# Variants of a nanobody against a pyridoxamine 5'-phosphate oxidase family protein

The target is a pyridoxamine 5'-phosphate oxidase family protein from *Georgenia yuyongxinii*, possibly one domain of a longer chain. The binder is a nanobody of 121 residues. Both chains are numbered sequentially, so nanobody positions may differ from antibody numbering schemes. Structures and outcomes alike are a prediction model's view of the interface; none is a laboratory measurement.

Target sequence: MSIKVEVAELGAAMAEHDFAYLLSPGQERPHVVALVPRLVGGELVLDSPGRSALALAGDHPAVTLVFPPRQASGFTLIVDGVVRAVDAESDSSGVPTLTVVPAHAILHRPAVRTS

Starting nanobody sequence: QVQLVESGGGLVQAGGSLRLSCAASGFTGRINRMRWYRQAPGKEREWVAAIEVATGDTYYADSVKGRFTISRDNAKNTVYLQMNSLKPEDTAVYYCNVIVQSEEHGVETYWGQGTQVTVSA

Co-folded model of the target and the binder:
Amino acid sequence: MSIKVEVAELGAAMAEHDFAYLLSPGQERPHVVALVPRLVGGELVLDSPGRSALALAGDHPAVTLVFPPRQASGFTLIVDGVVRAVDAESDSSGVPTLTVVPAHAILHRPAVRTS
Amino acid sequence: QVQLVESGGGLVQAGGSLRLSCAASGFTGRINRMRWYRQAPGKEREWVAAIEVATGDTYYADSVKGRFTISRDNAKNTVYLQMNSLKPEDTAVYYCNVIVQSEEHGVETYWGQGTQVTVSA
Repeated sequence: MSIKVEVAELGAAMAEHDFAYLLSPGQERPHVVALVPRLVGGELVLDSPGRSALALAGDHPAVTLVFPPRQASGFTLIVDGVVRAVDAESDSSGVPTLTVVPAHAILHRPAVRTS
Repeated sequence: QVQLVESGGGLVQAGGSLRLSCAASGFTGRINRMRWYRQAPGKEREWVAAIEVATGDTYYADSVKGRFTISRDNAKNTVYLQMNSLKPEDTAVYYCNVIVQSEEHGVETYWGQGTQVTVSA
């Protein structure tokens, strides 16, 4: 079961989830890191995504964020986006960041039919 | 080491108000988000409100919009829930929740013990 989430509703959908896995395309398999995205001006700011995610963003800007449900019965929030900016050191905090423009979002739950 | 202590719950008549507090201490990482959840008897725990620490942005479940306000004291790592126009269906144990992201790539979630709110007709 999948429900489309409008970009304007991302803040509320994200607020119900604890964190996301950032999936960055790699050569052989995706790189995965857990982090807490912030929504700023309609864009996703990812603080301290790790060296691998920062390096991959240049050549592979299409990324996915997967917010697992807190309970097995809940929905996974899946956000596809494109890295717009890589900041190896922010002028305000000195924390490396990725900025991702969301393109598509869904709430997903496995289709399980009860007998 | 990490402690979340809720206070401010109690018994109140419908239409009344309560203010919940959650004092957070013992964290070594940066707090990313502070939230309130509630759980009524026989129901799953449900999200009520959240505040994004870096931006101050607030978010609310539809069932409490316009009646509840989440706020935060930056200096003390204390989050509040002002609950106005209370209804019997708001009766629940209210839980404070904190999300932390550390530089060691750890995402950690913490829960308080809960404080009972009972709204009588």

In the modelled complex, all three binding loops (CDRs) and part of the framework face the target. The surface they meet combines a helical stretch (G11 to E16), the loop after it (H17 to F19) and a strand region running from A34 to V40. From CDR1, binder N32 lies against target V36, R33 hydrogen-bonds to the backbone of M14, H17 and P37, and R35 pairs with the acidic D18. From CDR2, A54 meets R38 and Y59 covers G11, A12 and A15. From CDR3, I99 and V107 fill a largely nonpolar area around F19, L35 and V36, while Q101 hydrogen-bonds to the backbone of V36 and D47. Framework residues Y37, W47 and W111 complete the contact near E16 and R70. Each variant below is compared with the reference, the best design so far.

1. Binding is evaluated computationally for N32I/T109S, which is predicted to hurt binding severely. In the reference, the CDR1 residue N32 lies against target V36, and the CDR3 residue T109 touches D18. The model finds no reliable placement for the variant, so there are no new contacts to compare. Isoleucine should suit a valine neighbor, so the contacts do not explain the loss, and the pair leaves it unassigned. The reference stays as it is.

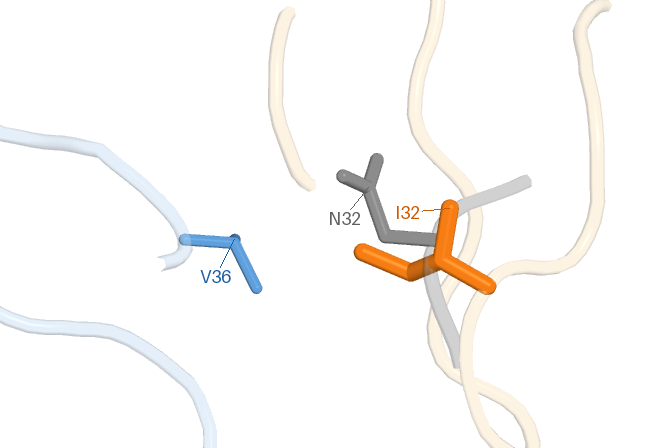
Close-up of N32I, with the old side chain in gray, the new one in orange and target residue V36 in blue. Throughout, dashed lines are the polar contacts of just the one model drawn; the description keeps to bonds found in a majority of the models.

2. The thing to know about A54S is that it strengthens the predicted interaction with the target. Position 54 is in CDR2, beside target R38. Alanine rests against that arginine, whereas serine only grazes it, so the listed contact becomes thinner. The contacts therefore do not account for the gain; a small polar side chain may simply be more comfortable than a methyl group beside a charged one. S54 is carried forward into the new reference.

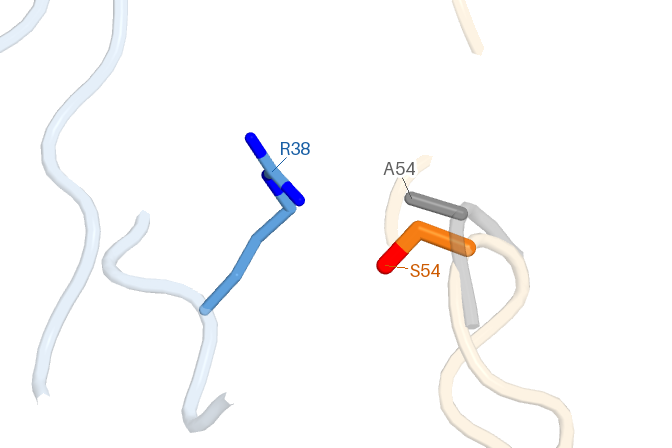
Close-up of A54S beside target residue R38.

3. Engagement of the target by the R30P/E52Q variant is predicted to intensify markedly. In CDR1, R30 forms a salt bridge with target D47 but also sits near the like-charged R38; P30 has no steady contact, so both interactions go. In CDR2, E52 lies against R38, and Q52 keeps that contact while its side chain adds a hydrogen bond to the backbone of L39. T109 loses its touch on D18. The new hydrogen bond is a plausible contributor, but this pair cannot separate the two mutations. Both are carried forward.

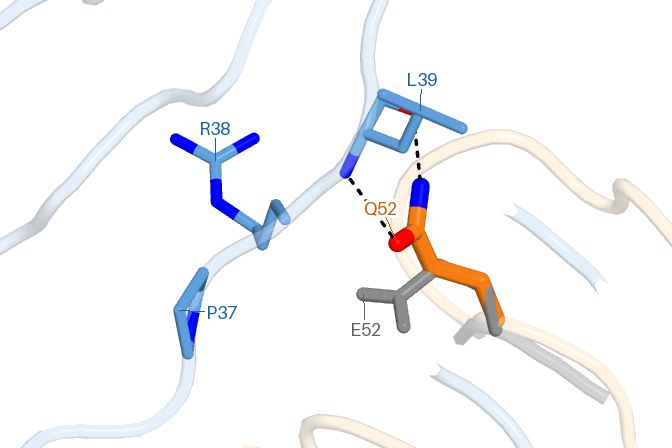
Close-up of E52Q, with target residues P37, R38 and L39.

4. R35Q/E103V is scored by the model, and the predicted verdict is a heavy loss. In the reference, the CDR1 residue R35 hydrogen-bonds to the backbone of target A15 and H17 and forms a salt bridge with D18, though it also lies near the positive R70. In CDR3, E103 hydrogen-bonds to S48. No dependable pose remains for the variant. Glutamine is neutral and cannot replace the salt bridge, which may matter here, but E103V changes at the same time. The reference is retained.

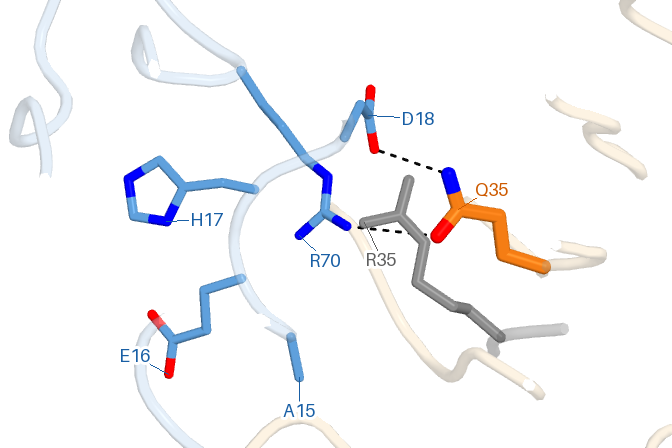
Close-up of R35Q, with target residues A15, E16, H17, D18 and R70.

5. In short, for E103A, predicted binding is unaffected. This CDR3 mutation removes the side chain that hydrogen-bonds to target S48, leaving an alanine that only grazes the same serine. The likely inference is that this polar contact, on a small side chain at the edge of the modelled interface, contributes little. The reference is not replaced, and E103 remains in it.

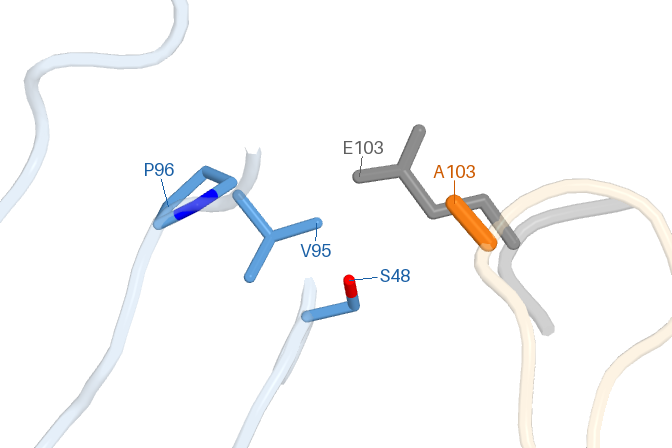
Close-up of E103A, with target residues S48, V95 and P96.

6. For the V100T variant, the interface is predicted to bind the target no differently. V100 lies in CDR3 but has no steady contact with the target, and neither does T100. Exchanging a nonpolar side chain for a polar one of similar size changes nothing at the interface, which fits the flat outcome. The reference stands.

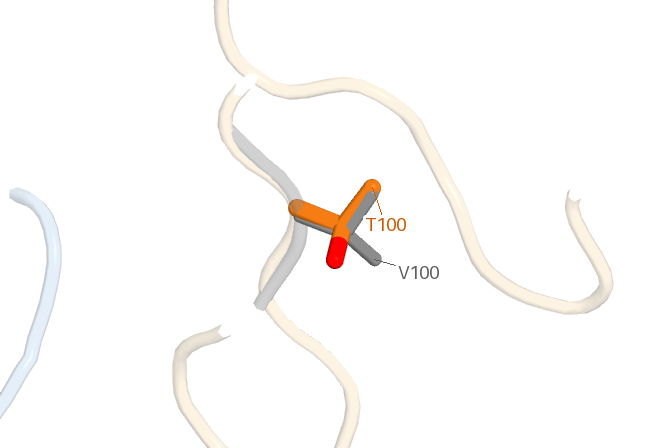
Close-up of V100T, where no target residue is close enough to be drawn.

7. Binding is evaluated in the model for Q52E, which is predicted to hurt binding. The mutation restores the starting glutamate at this CDR2 position while leaving P30 in place. Q52 lies against target R38 and hydrogen-bonds to the backbone of L39; E52 only grazes R38 and loses the hydrogen bond. N32 also loses its contact with V36. The opposite charge near R38 apparently does not compensate. This single mutation supports a favorable role for Q52 in the reference, which is unchanged.

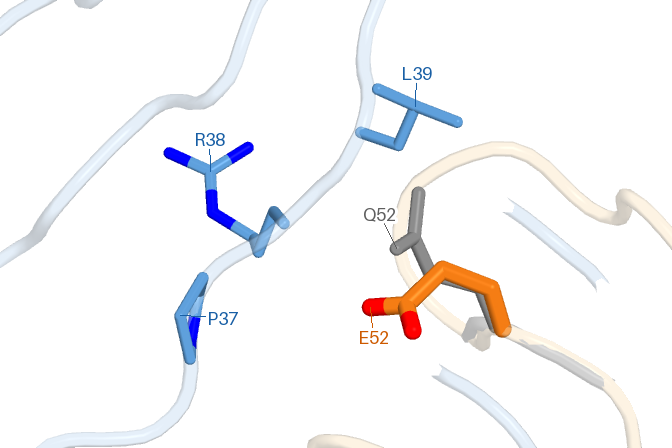
Close-up of Q52E, with target residues P37, R38 and L39.

8. The thing to know about R35K is that it leaves the predicted interaction with the target alone. In CDR1, K35 keeps the hydrogen bonds to the backbone of target A15 and H17 and the salt bridge with D18. The like-charge proximity to R70 is no longer listed, with no visible benefit. Lysine preserves the positive charge that the glutamine of R35Q/E103V lacks, which is consistent with charge being the important property here. The reference keeps R35.

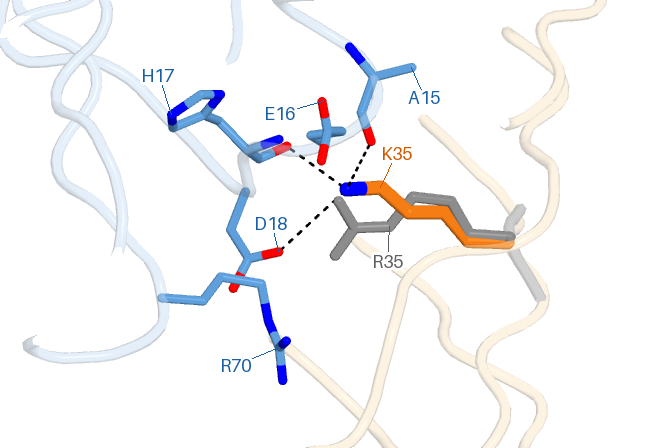
Close-up of R35K, with target residues A15, E16, H17, D18 and R70.

9. Engagement of the target by the R33I/S54K variant is predicted to wane. In the current reference, the CDR1 residue R33 only grazes its target neighbors, from M14 to P37; I33 settles against V36. In CDR2, K54 lies against R38, but both side chains are positive. V107 also gains contact with A34. The added contacts do not rescue the variant, and like-charge repulsion at position 54 may be one reason, although the pair does not isolate it. The reference is retained.

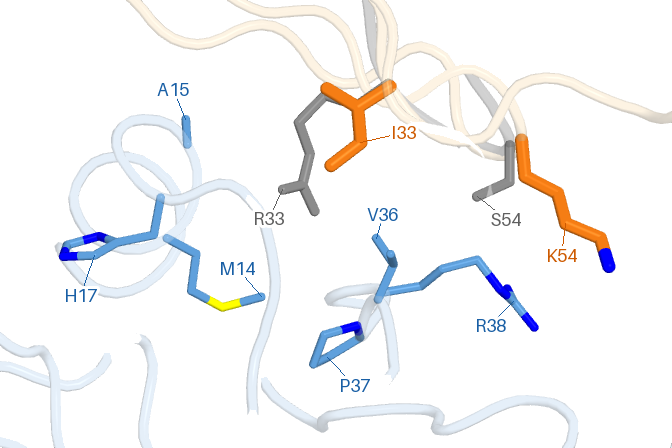
Close-up of R33I and S54K, with target residues M14, A15, H17, V36, P37 and R38.

10. T55M is scored by the model, and the predicted verdict is a large loss. T55, in CDR2, grazes target L39 and V40, whereas the longer M55 lies firmly against V40. Locally this looks like a nonpolar gain, yet the framework residue E44 loses its hydrogen bond to S73. The larger side chain may disturb the fit elsewhere, but the listed contacts do not fully explain so large a drop. The reference keeps T55.

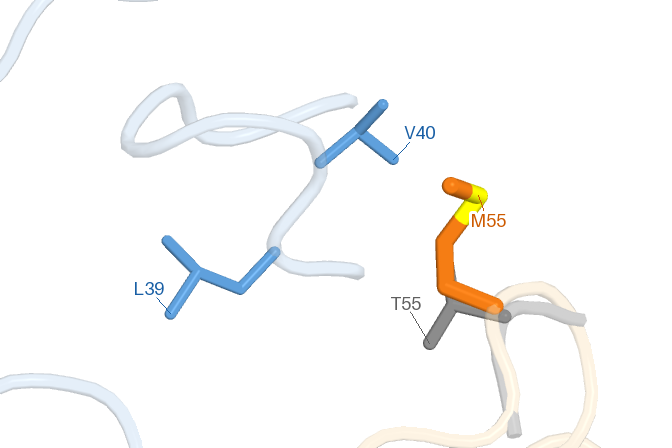
Close-up of T55M, with target residues L39 and V40.

11. In short, for I99R, predicted binding is much poorer. I99, in CDR3, lies against target D18 and V36. The model cannot place the arginine variant with any assurance, even though a positive charge might have been expected to suit D18. A plausible reading is that the cost of putting a large charged group in a partly nonpolar contact outweighs that attraction. The reference is unchanged.

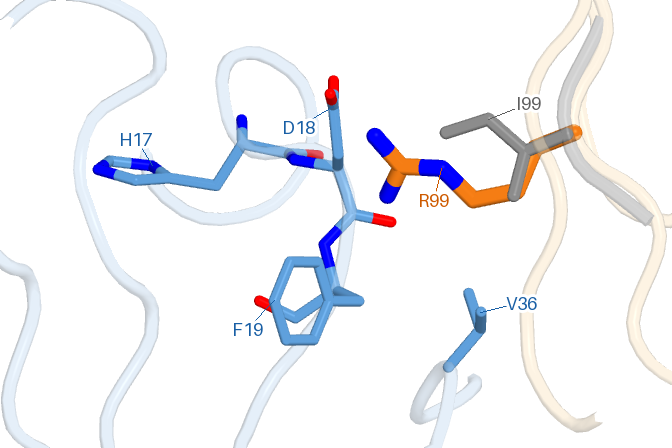
Close-up of I99R, with the variant laid onto the earlier design's pose and target residues H17, D18, F19 and V36.

12. For the Q52L/Y59L variant, the interface is predicted to bind the target far worse. Both positions are in CDR2. Q52 touches target R38 and hydrogen-bonds to the backbone of L39, while Y59 covers G11, A12 and A15. No trustworthy pose survives. Leucine cannot make the side-chain hydrogen bond of Q52, nor does it have the aromatic ring of Y59; either deficit could contribute, and the pair does not apportion the loss. The reference remains.

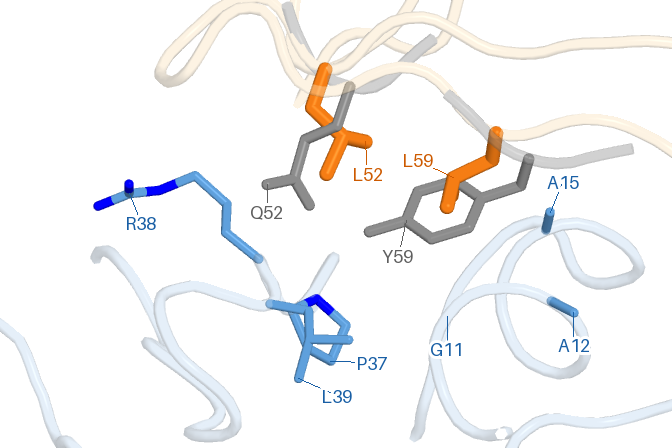
Close-up of Q52L and Y59L, with target residues G11, A12, A15, P37, R38 and L39.

13. Binding is evaluated computationally for I99E, which is predicted to hurt binding severely. This returns to the CDR3 residue that touches target D18 and V36, now with a negative charge. Again the model offers no dependable placement. Glutamate would face the like-charged D18, but because arginine also fails here, the loss of a nonpolar side chain is the simpler shared explanation. The reference keeps I99.

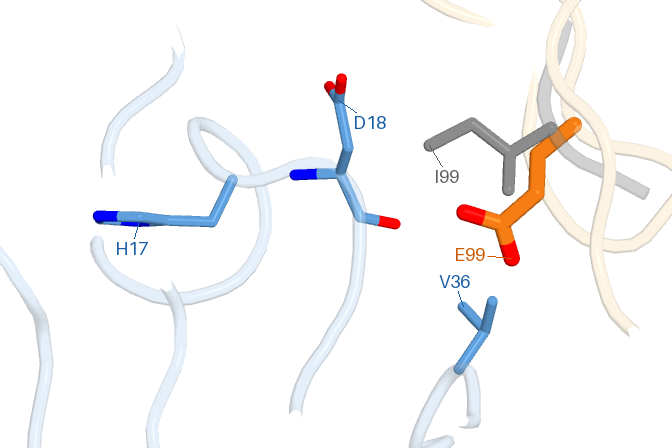
Close-up of I99E, with the variant laid onto the earlier design's pose and target residues H17, D18 and V36.

14. The thing to know about A50P/Y59F is that it greatly weakens the predicted interaction with the target. In CDR2, A50 grazes target A15, and Y59 covers G11, A12 and A15. The pose becomes unreliable. Phenylalanine keeps the ring but loses the hydroxyl, while proline restricts the backbone; the latter could disturb the loop, though the two effects are not separated. The reference stands.

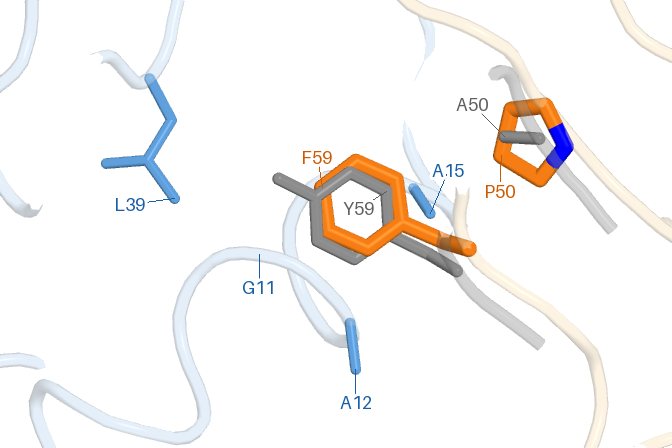
Close-up of A50P and Y59F, with target residues G11, A12, A15 and L39.

15. Engagement of the target by the R33Y/E103A variant is predicted to intensify. In CDR1, R33 only grazes the target, whereas Y33 lies against A15 and V36. In CDR3, A103 gives up the contacts of E103 with S48. Since E103A alone leaves the prediction unchanged, the improvement probably depends on Y33, whose aromatic ring suits these small nonpolar neighbors, though a joint effect remains possible. Both mutations are carried forward into the new reference.

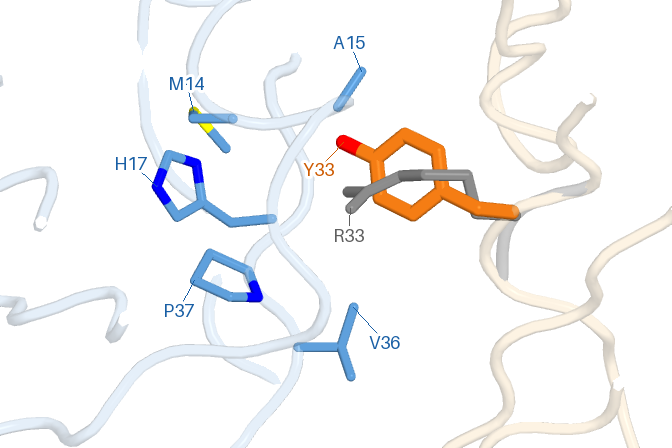
Close-up of R33Y, with target residues M14, A15, H17, V36 and P37.

16. N32Y/H105E is scored by the model, and the predicted verdict is neutral. In CDR1, Y32 keeps the contact with target V36, adds one with R38 and hydrogen-bonds to D47. In CDR3, neither H105 nor E105 has a steady contact. Meanwhile, Q101 loses its hydrogen bond to the backbone of D47. The new contacts and the lost one may offset each other. The reference keeps N32 and H105.

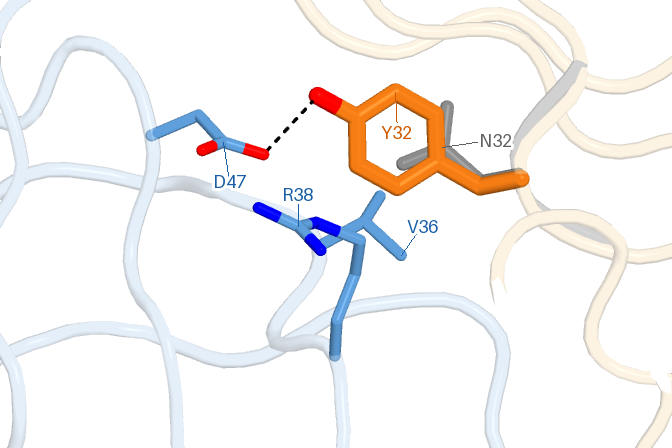
Close-up of N32Y, with target residues V36, R38 and D47.

The best design overall is therefore the variant from paragraph 15. It carries R30P, R33Y, E52Q, A54S and E103A, and is predicted to be far better than the starting design, with a confidently modelled interface.

Final nanobody sequence: QVQLVESGGGLVQAGGSLRLSCAASGFTGPINYMRWYRQAPGKEREWVAAIQVSTGDTYYADSVKGRFTISRDNAKNTVYLQMNSLKPEDTAVYYCNVIVQSAEHGVETYWGQGTQVTVSA

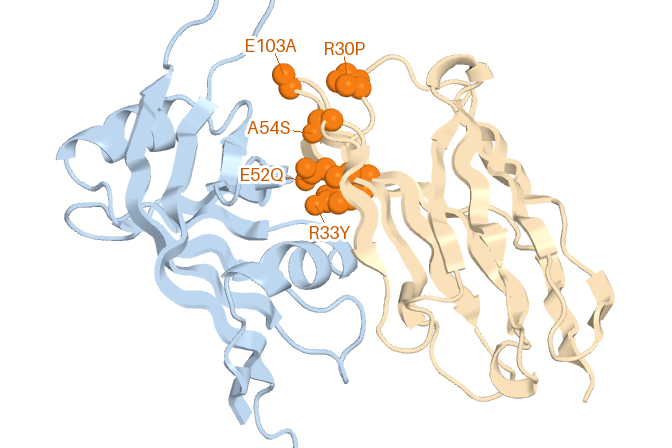
The whole final complex, with the target in pale blue, the binder in pale orange and the side chains that differ from the start as orange spheres.

Taken together, the predictions favor a binder that matches a largely nonpolar surface while satisfying a few polar sites. In CDR3, position 99 needs a nonpolar side chain against target D18 and V36, since either charge is predicted to be very damaging. In CDR1, position 35 favors a positive charge facing D18, with arginine and lysine equivalent; glutamine is doubtful, having been tested only alongside E103V. Tyrosine at position 33 looks favorable against A15 and V36, while isoleucine remains unresolved because it came with S54K.

In CDR2, glutamine is preferred over glutamate at position 52, where it reaches the backbone of L39. Serine is preferred over alanine at position 54, and a lysine facing R38 is best avoided, with the caution that it was paired. Threonine should stay at position 55, since more contact from methionine does not help. Tyrosine at position 59 is the prudent choice, although both of its replacements came with a second mutation. Positions 100 and 103 tolerate the single changes tried, so contact at the edge, even a hydrogen bond, is not necessarily valuable. The broader lesson is to protect the central contacts first, and to judge a new contact by its effect on the whole interface.